The binder covered a patch on a MarR family transcriptional regulator from Pseudomonadota, made up of a proline-containing loop, a short helix with the loop that follows it, and one face of a later helix. The target sequence may represent a single domain of the protein.

Target: MFTVQRIYAYRPDPEQTAVFIDRLYPRGIRKEVFATALWLKDITPSANLRRWYHENPAEHFDGFVSRYHEELHGDTEQTAIRQLLELERQHGSILLLTAVKDPHHSHVSALEQFLGTSFEYRD

The starting design was a three-helix minibinder of 64 residues: MTELKKQLNATLLGQDAYFKSKGMSDKELAEKYKKLVEKYKDILEGTEAFQVLVDEVKELEAKQ

Structure prediction before any mutation:
């Protein structure tokens, strides 16, 4: 099971496996808090794709999702996906962390669609 | 050790340092990890993530 939470609400818990899924280090997160989570950078959209999306988010979102799904078929991204799915198999429950303001309309929801599973979004 | 096991070990050490800085003793931390080990033992025994956790419990208990 995958649960999504904004990293700004994250409270480290030794019984919870946390995985950070943004490409950039989250602004304002202390090093000691961030060190408690696995940074799965290779599952994230490319820097070029992220830059293109942010040039016009409203117009580019559908294209962003399609292009991100294309990137997820790459060797690096597939290795990261296998790692994430293996963690979920081993721990039963994975907390996905993001700095994105609206995870429901982001690379997080695009990843959810690609994996064909339902994420539980936590406030 | 595999790349995933290395990453899991590094994250676990980060967790150890974080919780100790908040006042948790080695004993308290070992007890929390032991509960996780017992909860998932029948499902996850033999996996790299499970073994990393089991080894850390042993390490924390050896410090007592």

Its first helix lay along the target's Thr36 to Leu38 stretch, reaching Gln83 and Leu87 at one end and the Pro12 to Pro14 loop at the other. Its second helix met the target's Pro14, Glu15, Gln90 and His91, and its third touched Gln90. All structures and binding effects described here came from computation, not experiment. Each variant was made from the baseline, meaning the best design up to that point, and compared with it. Swaps always refer to binder residues.

Ala49Leu changed a residue in the third helix whose backbone hydrogen-bonded to the target's Gln90. The substitution was predicted to reduce affinity and was dropped. The variant had no reliable bound pose, so its contacts were unknown. A bulkier side chain may have kept the backbone from approaching Gln90.

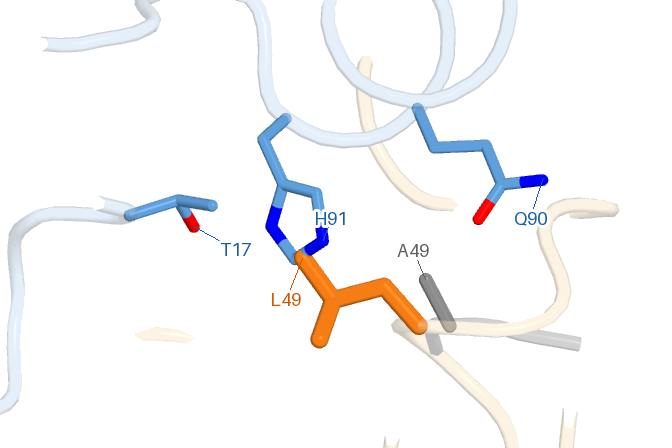
Ala49Leu overlaid on the baseline pose near the target's Thr17, Gln90 and His91, with the old side chain gray, the new one orange and target residues blue. These views use one predicted model apiece and draw its polar contacts as dashes; only those that persist from model to model count as bonds in the text.

Tyr18Arg replaced a first-helix ring that rested against the target's Pro12, Glu32 and Thr36. With this swap, the design ended up a weaker binder in the prediction, with no dependable placement on the target. Arginine might in principle pair with Glu32, but a flat ring probably covered the proline and threonine better.

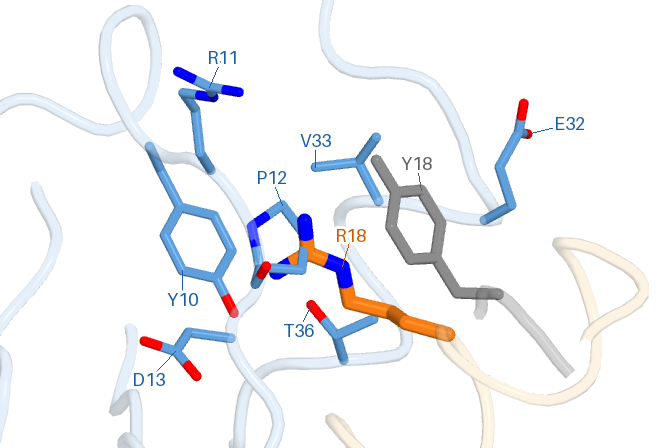
Tyr18Arg overlaid on the baseline pose, with the target's Pro12, Glu32 and Thr36.

Leu36Met altered a second-helix residue in contact with the target's Glu15. Relative to the baseline, it was predicted to bind worse, and its binding mode was uncertain. Both side chains are hydrophobic, so the branched, less flexible shape of leucine may have been what mattered.

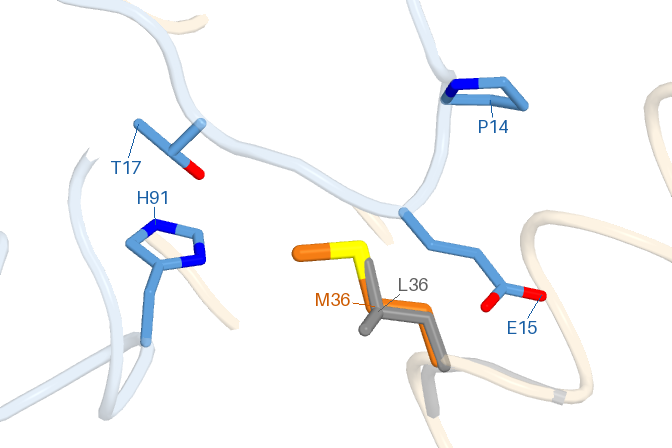
Leu36Met with the target's Pro14, Glu15, Thr17 and His91.

Lys32Tyr, also in the second helix, exchanged a side chain that leaned on the target's Pro14. The substitution lowered computed affinity and left the pose unresolved. Rings often stack well on proline, but a flexible, positive lysine perhaps suited a loop carrying Asp13 and Glu15 better.

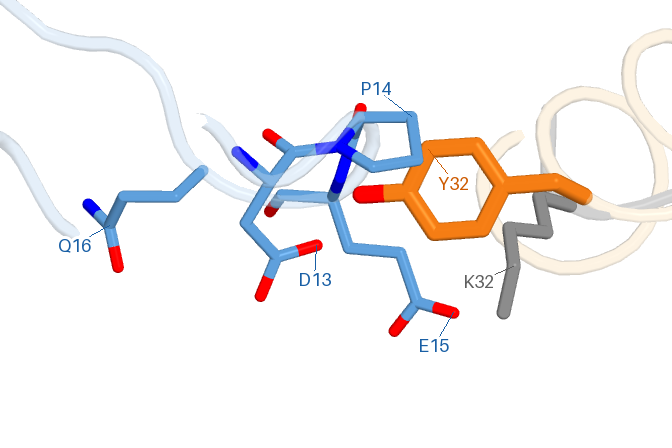
Lys32Tyr overlaid on the baseline pose, beside the target's Asp13 to Gln16.

Gln15Lys changed a first-helix residue that lay against the target's Thr36 and hydrogen-bonded to its backbone. With lysine swapped in, the design was predicted to be a far stronger binder and became the baseline. Lys15 still touched Thr36, but its hydrogen bonds now went to the backbone of the target's Pro14 and Gln16. A lysine amine is a good donor for exposed carbonyl oxygens, and it probably helped anchor this loop.

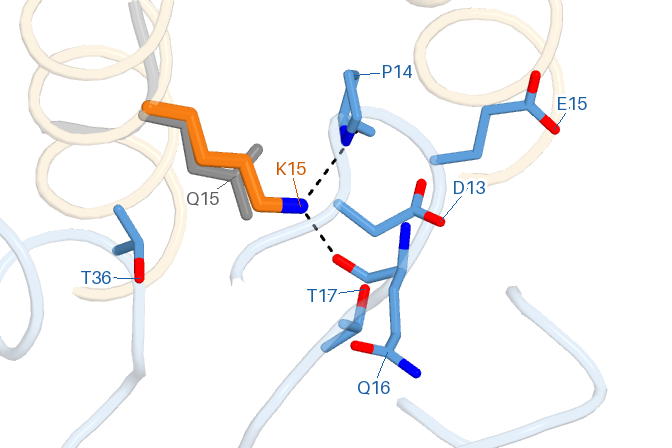
Gln15Lys with the target's Asp13 to Thr17 and Thr36.

Gly14Asn added a side chain where the first helix only grazed the target's Ala35 and Thr36. Predicted binding was about the same as the baseline's, and the swap was not kept. Asn14 contacted Ala35 and hydrogen-bonded to its backbone, while the binder's Thr11 lost touch with the target's Ala37. The gain and the loss may have cancelled.

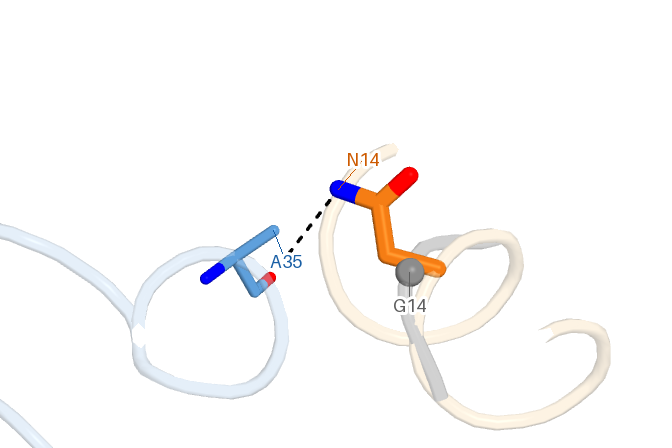
Gly14Asn beside the target's Ala35.

Lys15Glu reversed the charge of the binder residue that touched the target's Thr36 and bonded to the Pro14 and Gln16 backbone. The substitution enhanced predicted affinity and was carried forward. The binder's new Glu15 kept only the Thr36 contact, and its Thr11 lost a contact with the target's Leu38. However, Lys39 in the binder's second helix took over the hydrogen bonds to Pro14 and Gln16. The loop thus still had a lysine, possibly a better placed one, which the nearby glutamate may have helped to steady.

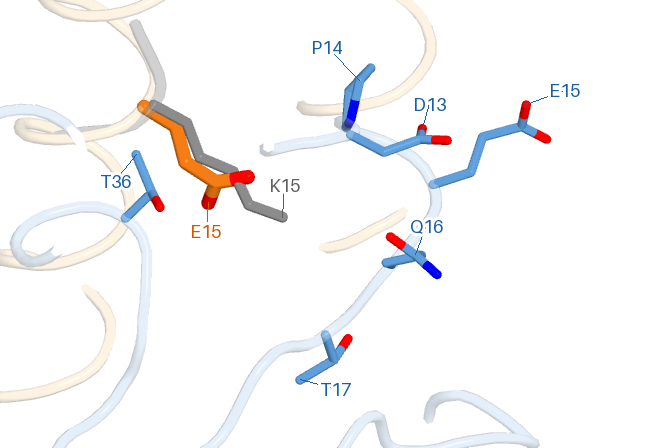
Lys15Glu with the target's Asp13 to Thr17 and Thr36.

Glu56Tyr changed a third-helix residue that had no lasting contact with the target. Once tyrosine was in place, the design was modelled as a much weaker binder with no trustworthy pose. The contacts did not explain this, though an effect on the binder's own fold or charge was possible.

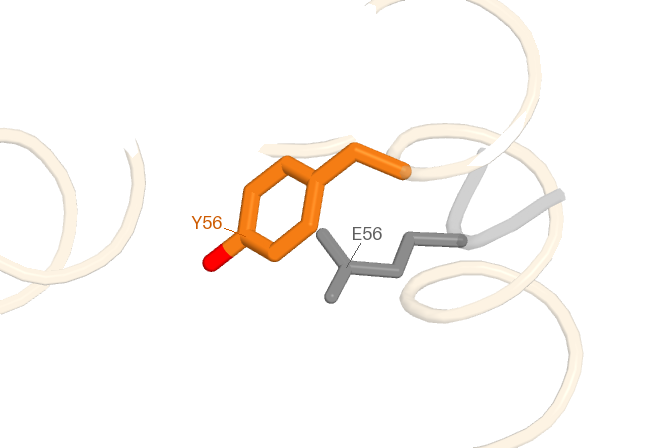
Glu56Tyr overlaid on the baseline pose, with no target residue near enough to draw.

Glu15Ser shortened the binder side chain that rested on the target's Thr36. Compared with the baseline, it was expected to bind far worse, and it could not be placed with confidence. Glutamine, lysine and glutamate had all reached Thr36. Serine was perhaps too short to do so, and it also tends to support a helix less well.

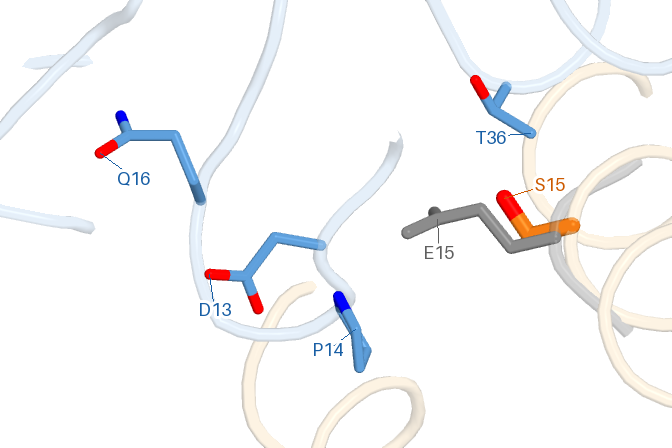
Glu15Ser with the target's Asp13, Pro14, Gln16 and Thr36.

Lys39Leu replaced the binder lysine that donated hydrogen bonds to the backbone of the target's Pro14 and Gln16. That residue also lay against the target's His91 and bonded to it through its own backbone. The substitution sharply reduced predicted affinity, and no convincing pose emerged. A leucine side chain cannot donate hydrogen bonds, so the loop's carbonyls were probably left without a partner.

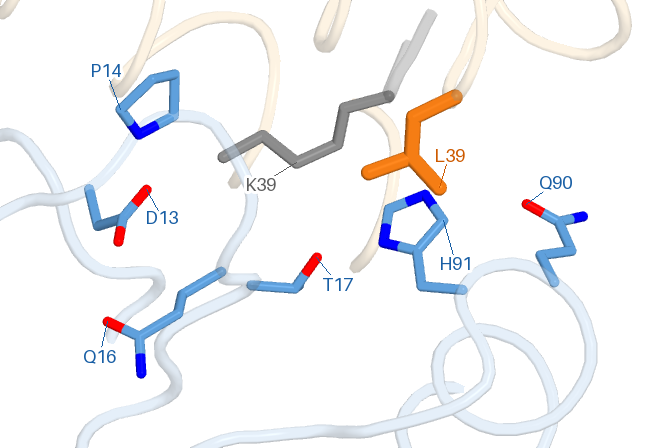
Lys39Leu overlaid on the baseline pose, with the target's Pro14, Gln16 and His91.

Leu4Glu put a charge near the start of the first helix, where leucine sat against the target's Gln83. With this swap, the design came out a far weaker binder in the calculation, its position on the target unclear. Glutamate likely fitted poorly beside the target's nonpolar Leu38 and Leu87, and Glu86 may have repelled it.

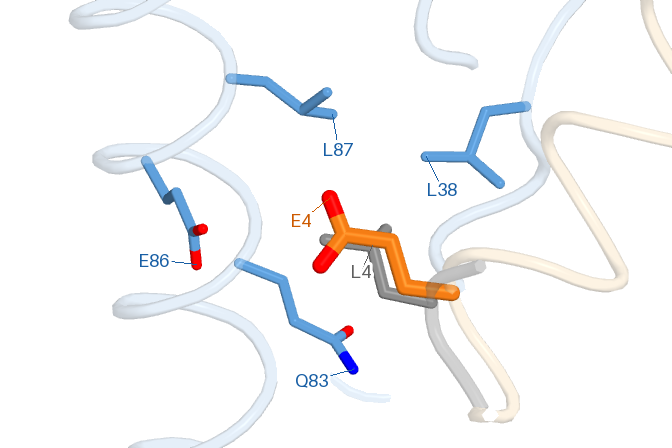
Leu4Glu overlaid on the baseline pose, with the target's Leu38, Gln83, Glu86 and Leu87.

Lys35Asn changed a second-helix residue that touched the target's Pro14 and Glu15 and formed a salt bridge with the latter. Against the baseline, it was predicted to bind much worse and gave no credible complex. Asparagine is short and neutral, so it presumably lacked both the reach to the loop and the charge to pair with it.

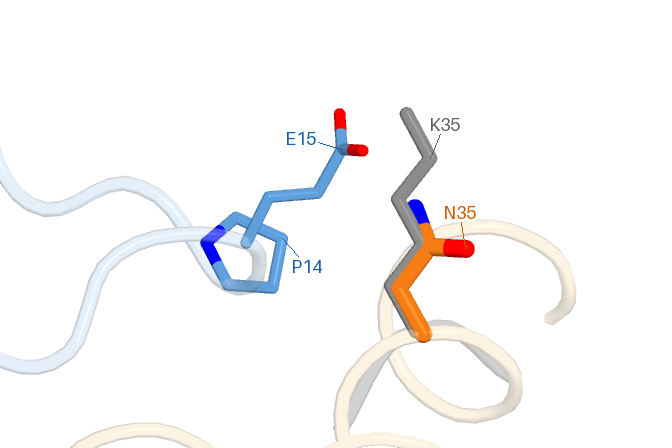
Lys35Asn overlaid on the baseline pose, with the target's Pro14 and Glu15.

Lys39Met returned to the binder lysine that linked the target's Pro14 and Gln16 backbone to His91. The substitution cut computed affinity steeply and left the binding mode in doubt. Methionine is long and unbranched like lysine but has no amine, which suggested that shape alone was not enough here.

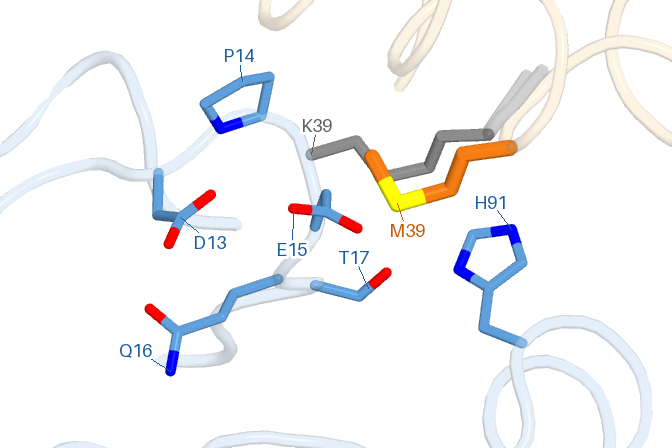
Lys39Met overlaid on the baseline pose, with the target's Pro14, Gln16 and His91.

Leu4Tyr placed an aromatic ring where the binder's leucine met the target's Gln83. Swapping it in made the design a much weaker predicted binder, without a settled pose. Together with the glutamate result, this pointed to a site suited to a nonpolar side chain of moderate size.

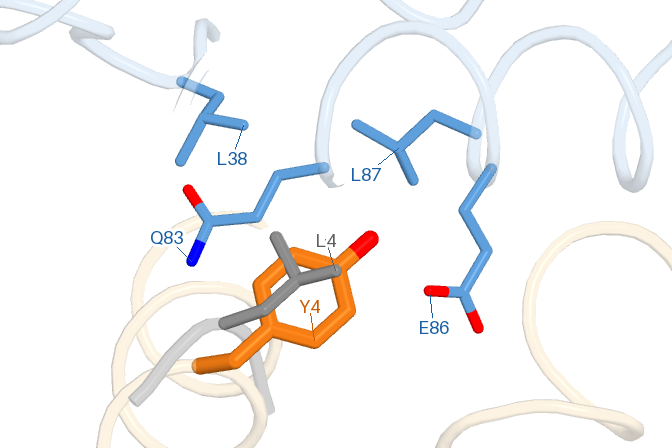
Leu4Tyr overlaid on the baseline pose, with the target's Leu38, Gln83, Glu86 and Leu87.

Phe19Arg exchanged the first-helix ring that covered the target's Pro12, Asp13 and Pro14. Relative to the baseline, its modelled binding was far worse and its pose unreliable. As at binder position 18, an acidic neighbor did not make arginine a good replacement, probably because the ring's contact with proline counted for more.

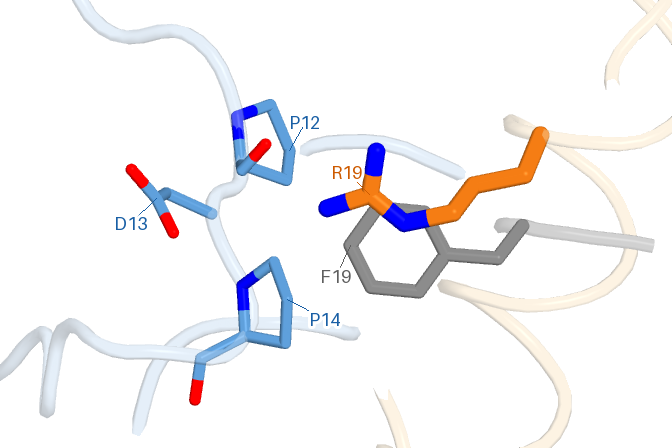
Phe19Arg overlaid on the baseline pose, with the target's Pro12, Asp13 and Pro14.

Gln7Phe altered a first-helix residue lying against the target's Leu38. The substitution was predicted to reduce affinity greatly, and the variant's contacts could not be established. Although Leu38 is hydrophobic, a rigid ring may have been too bulky for the space that glutamine occupied.

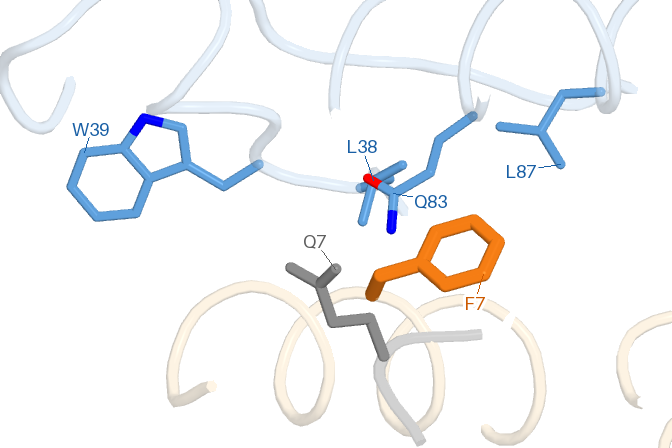
Gln7Phe with the target's Leu38, Trp39, Gln83 and Leu87.

Val52Arg changed a third-helix residue with no persistent target contact. With arginine swapped in, the design ended up a stronger predicted binder and became the baseline. Arg52 made no steady contact either, and the binder's Phe19 no longer touched the target's Pro12, so the contacts did not account for the gain. Arginine favors a helix more than valine does and might also have been drawn to the target's acidic residues from a distance.

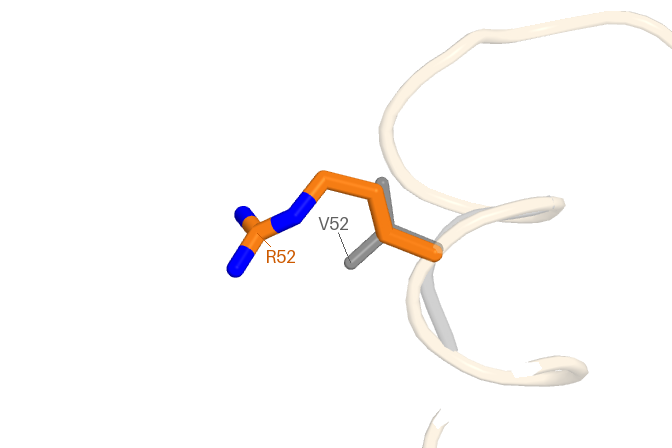
Val52Arg, with no target residue near enough to draw.

Lys39Gln put an amide in place of the binder amine that bonded to the target's Pro14 and Gln16 backbone, next to His91. Compared with the baseline, it was expected to bind far worse, and it had no well-defined pose. Glutamine can donate hydrogen bonds but is shorter and uncharged. With the leucine and methionine results, this suggested that the site depended on a positive donor with a long reach.

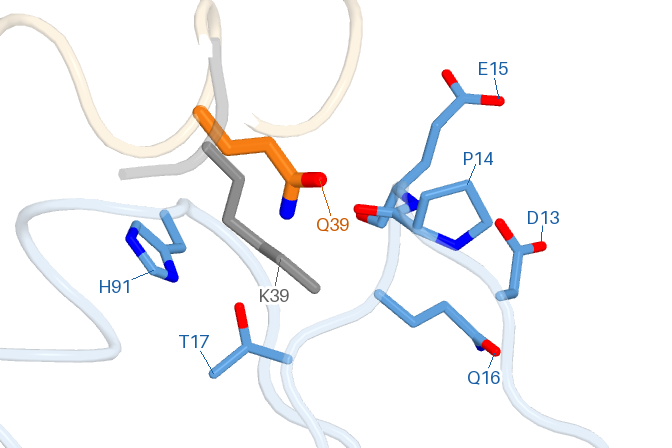
Lys39Gln overlaid on the baseline pose, with the target's Pro14, Gln16 and His91.

The best design overall was Gln15Glu + Val52Arg, with position 15 having passed through lysine on the way. It was predicted to bind far better than the starting design, and its interface was modelled with confidence.

Final design: MTELKKQLNATLLGEDAYFKSKGMSDKELAEKYKKLVEKYKDILEGTEAFQRLVDEVKELEAKQ

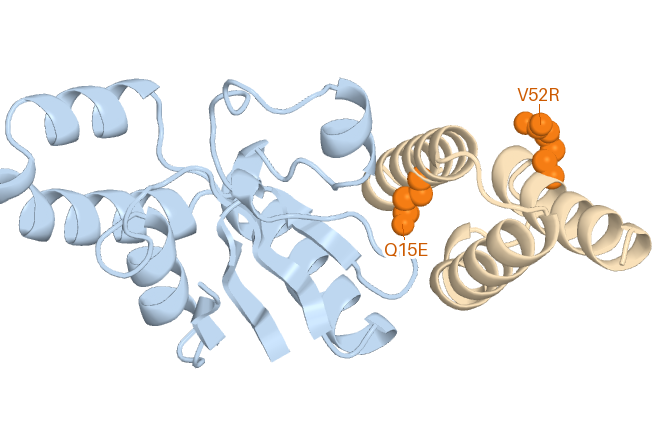
The final complex, with the target pale blue, the binder pale orange and the side chains that differ from the start shown as orange spheres.

The predictions favored a binder that held the target's Pro12 to Gln16 loop with both lysines and rings. The binder's Lys39 bonded to the loop backbone, Lys35 paired with the target's Glu15, and Lys32 and Leu36 lay against Pro14. Tyr18 covered the target's Pro12 and Thr36, and Phe19 its Asp13 and Pro14. At binder position 15, glutamate did best, resting on Thr36 while Lys39 engaged the loop. Toward the other end of the site, the preference was for moderately sized binder side chains, with Leu4 on the target's Gln83 and Gln7 on Leu38. The binder's Leu8, Thr11 and Ile43 completed the interface but were never varied.

The predictions argued against neutral replacements for the binder's lysines, arginine in place of its two interface rings, serine at position 15, methionine at 36, an acid at 4, and added bulk at 4, 7 or 49. Positions without steady contact also mattered: the favored third helix carried arginine at 52 and kept glutamate at 56.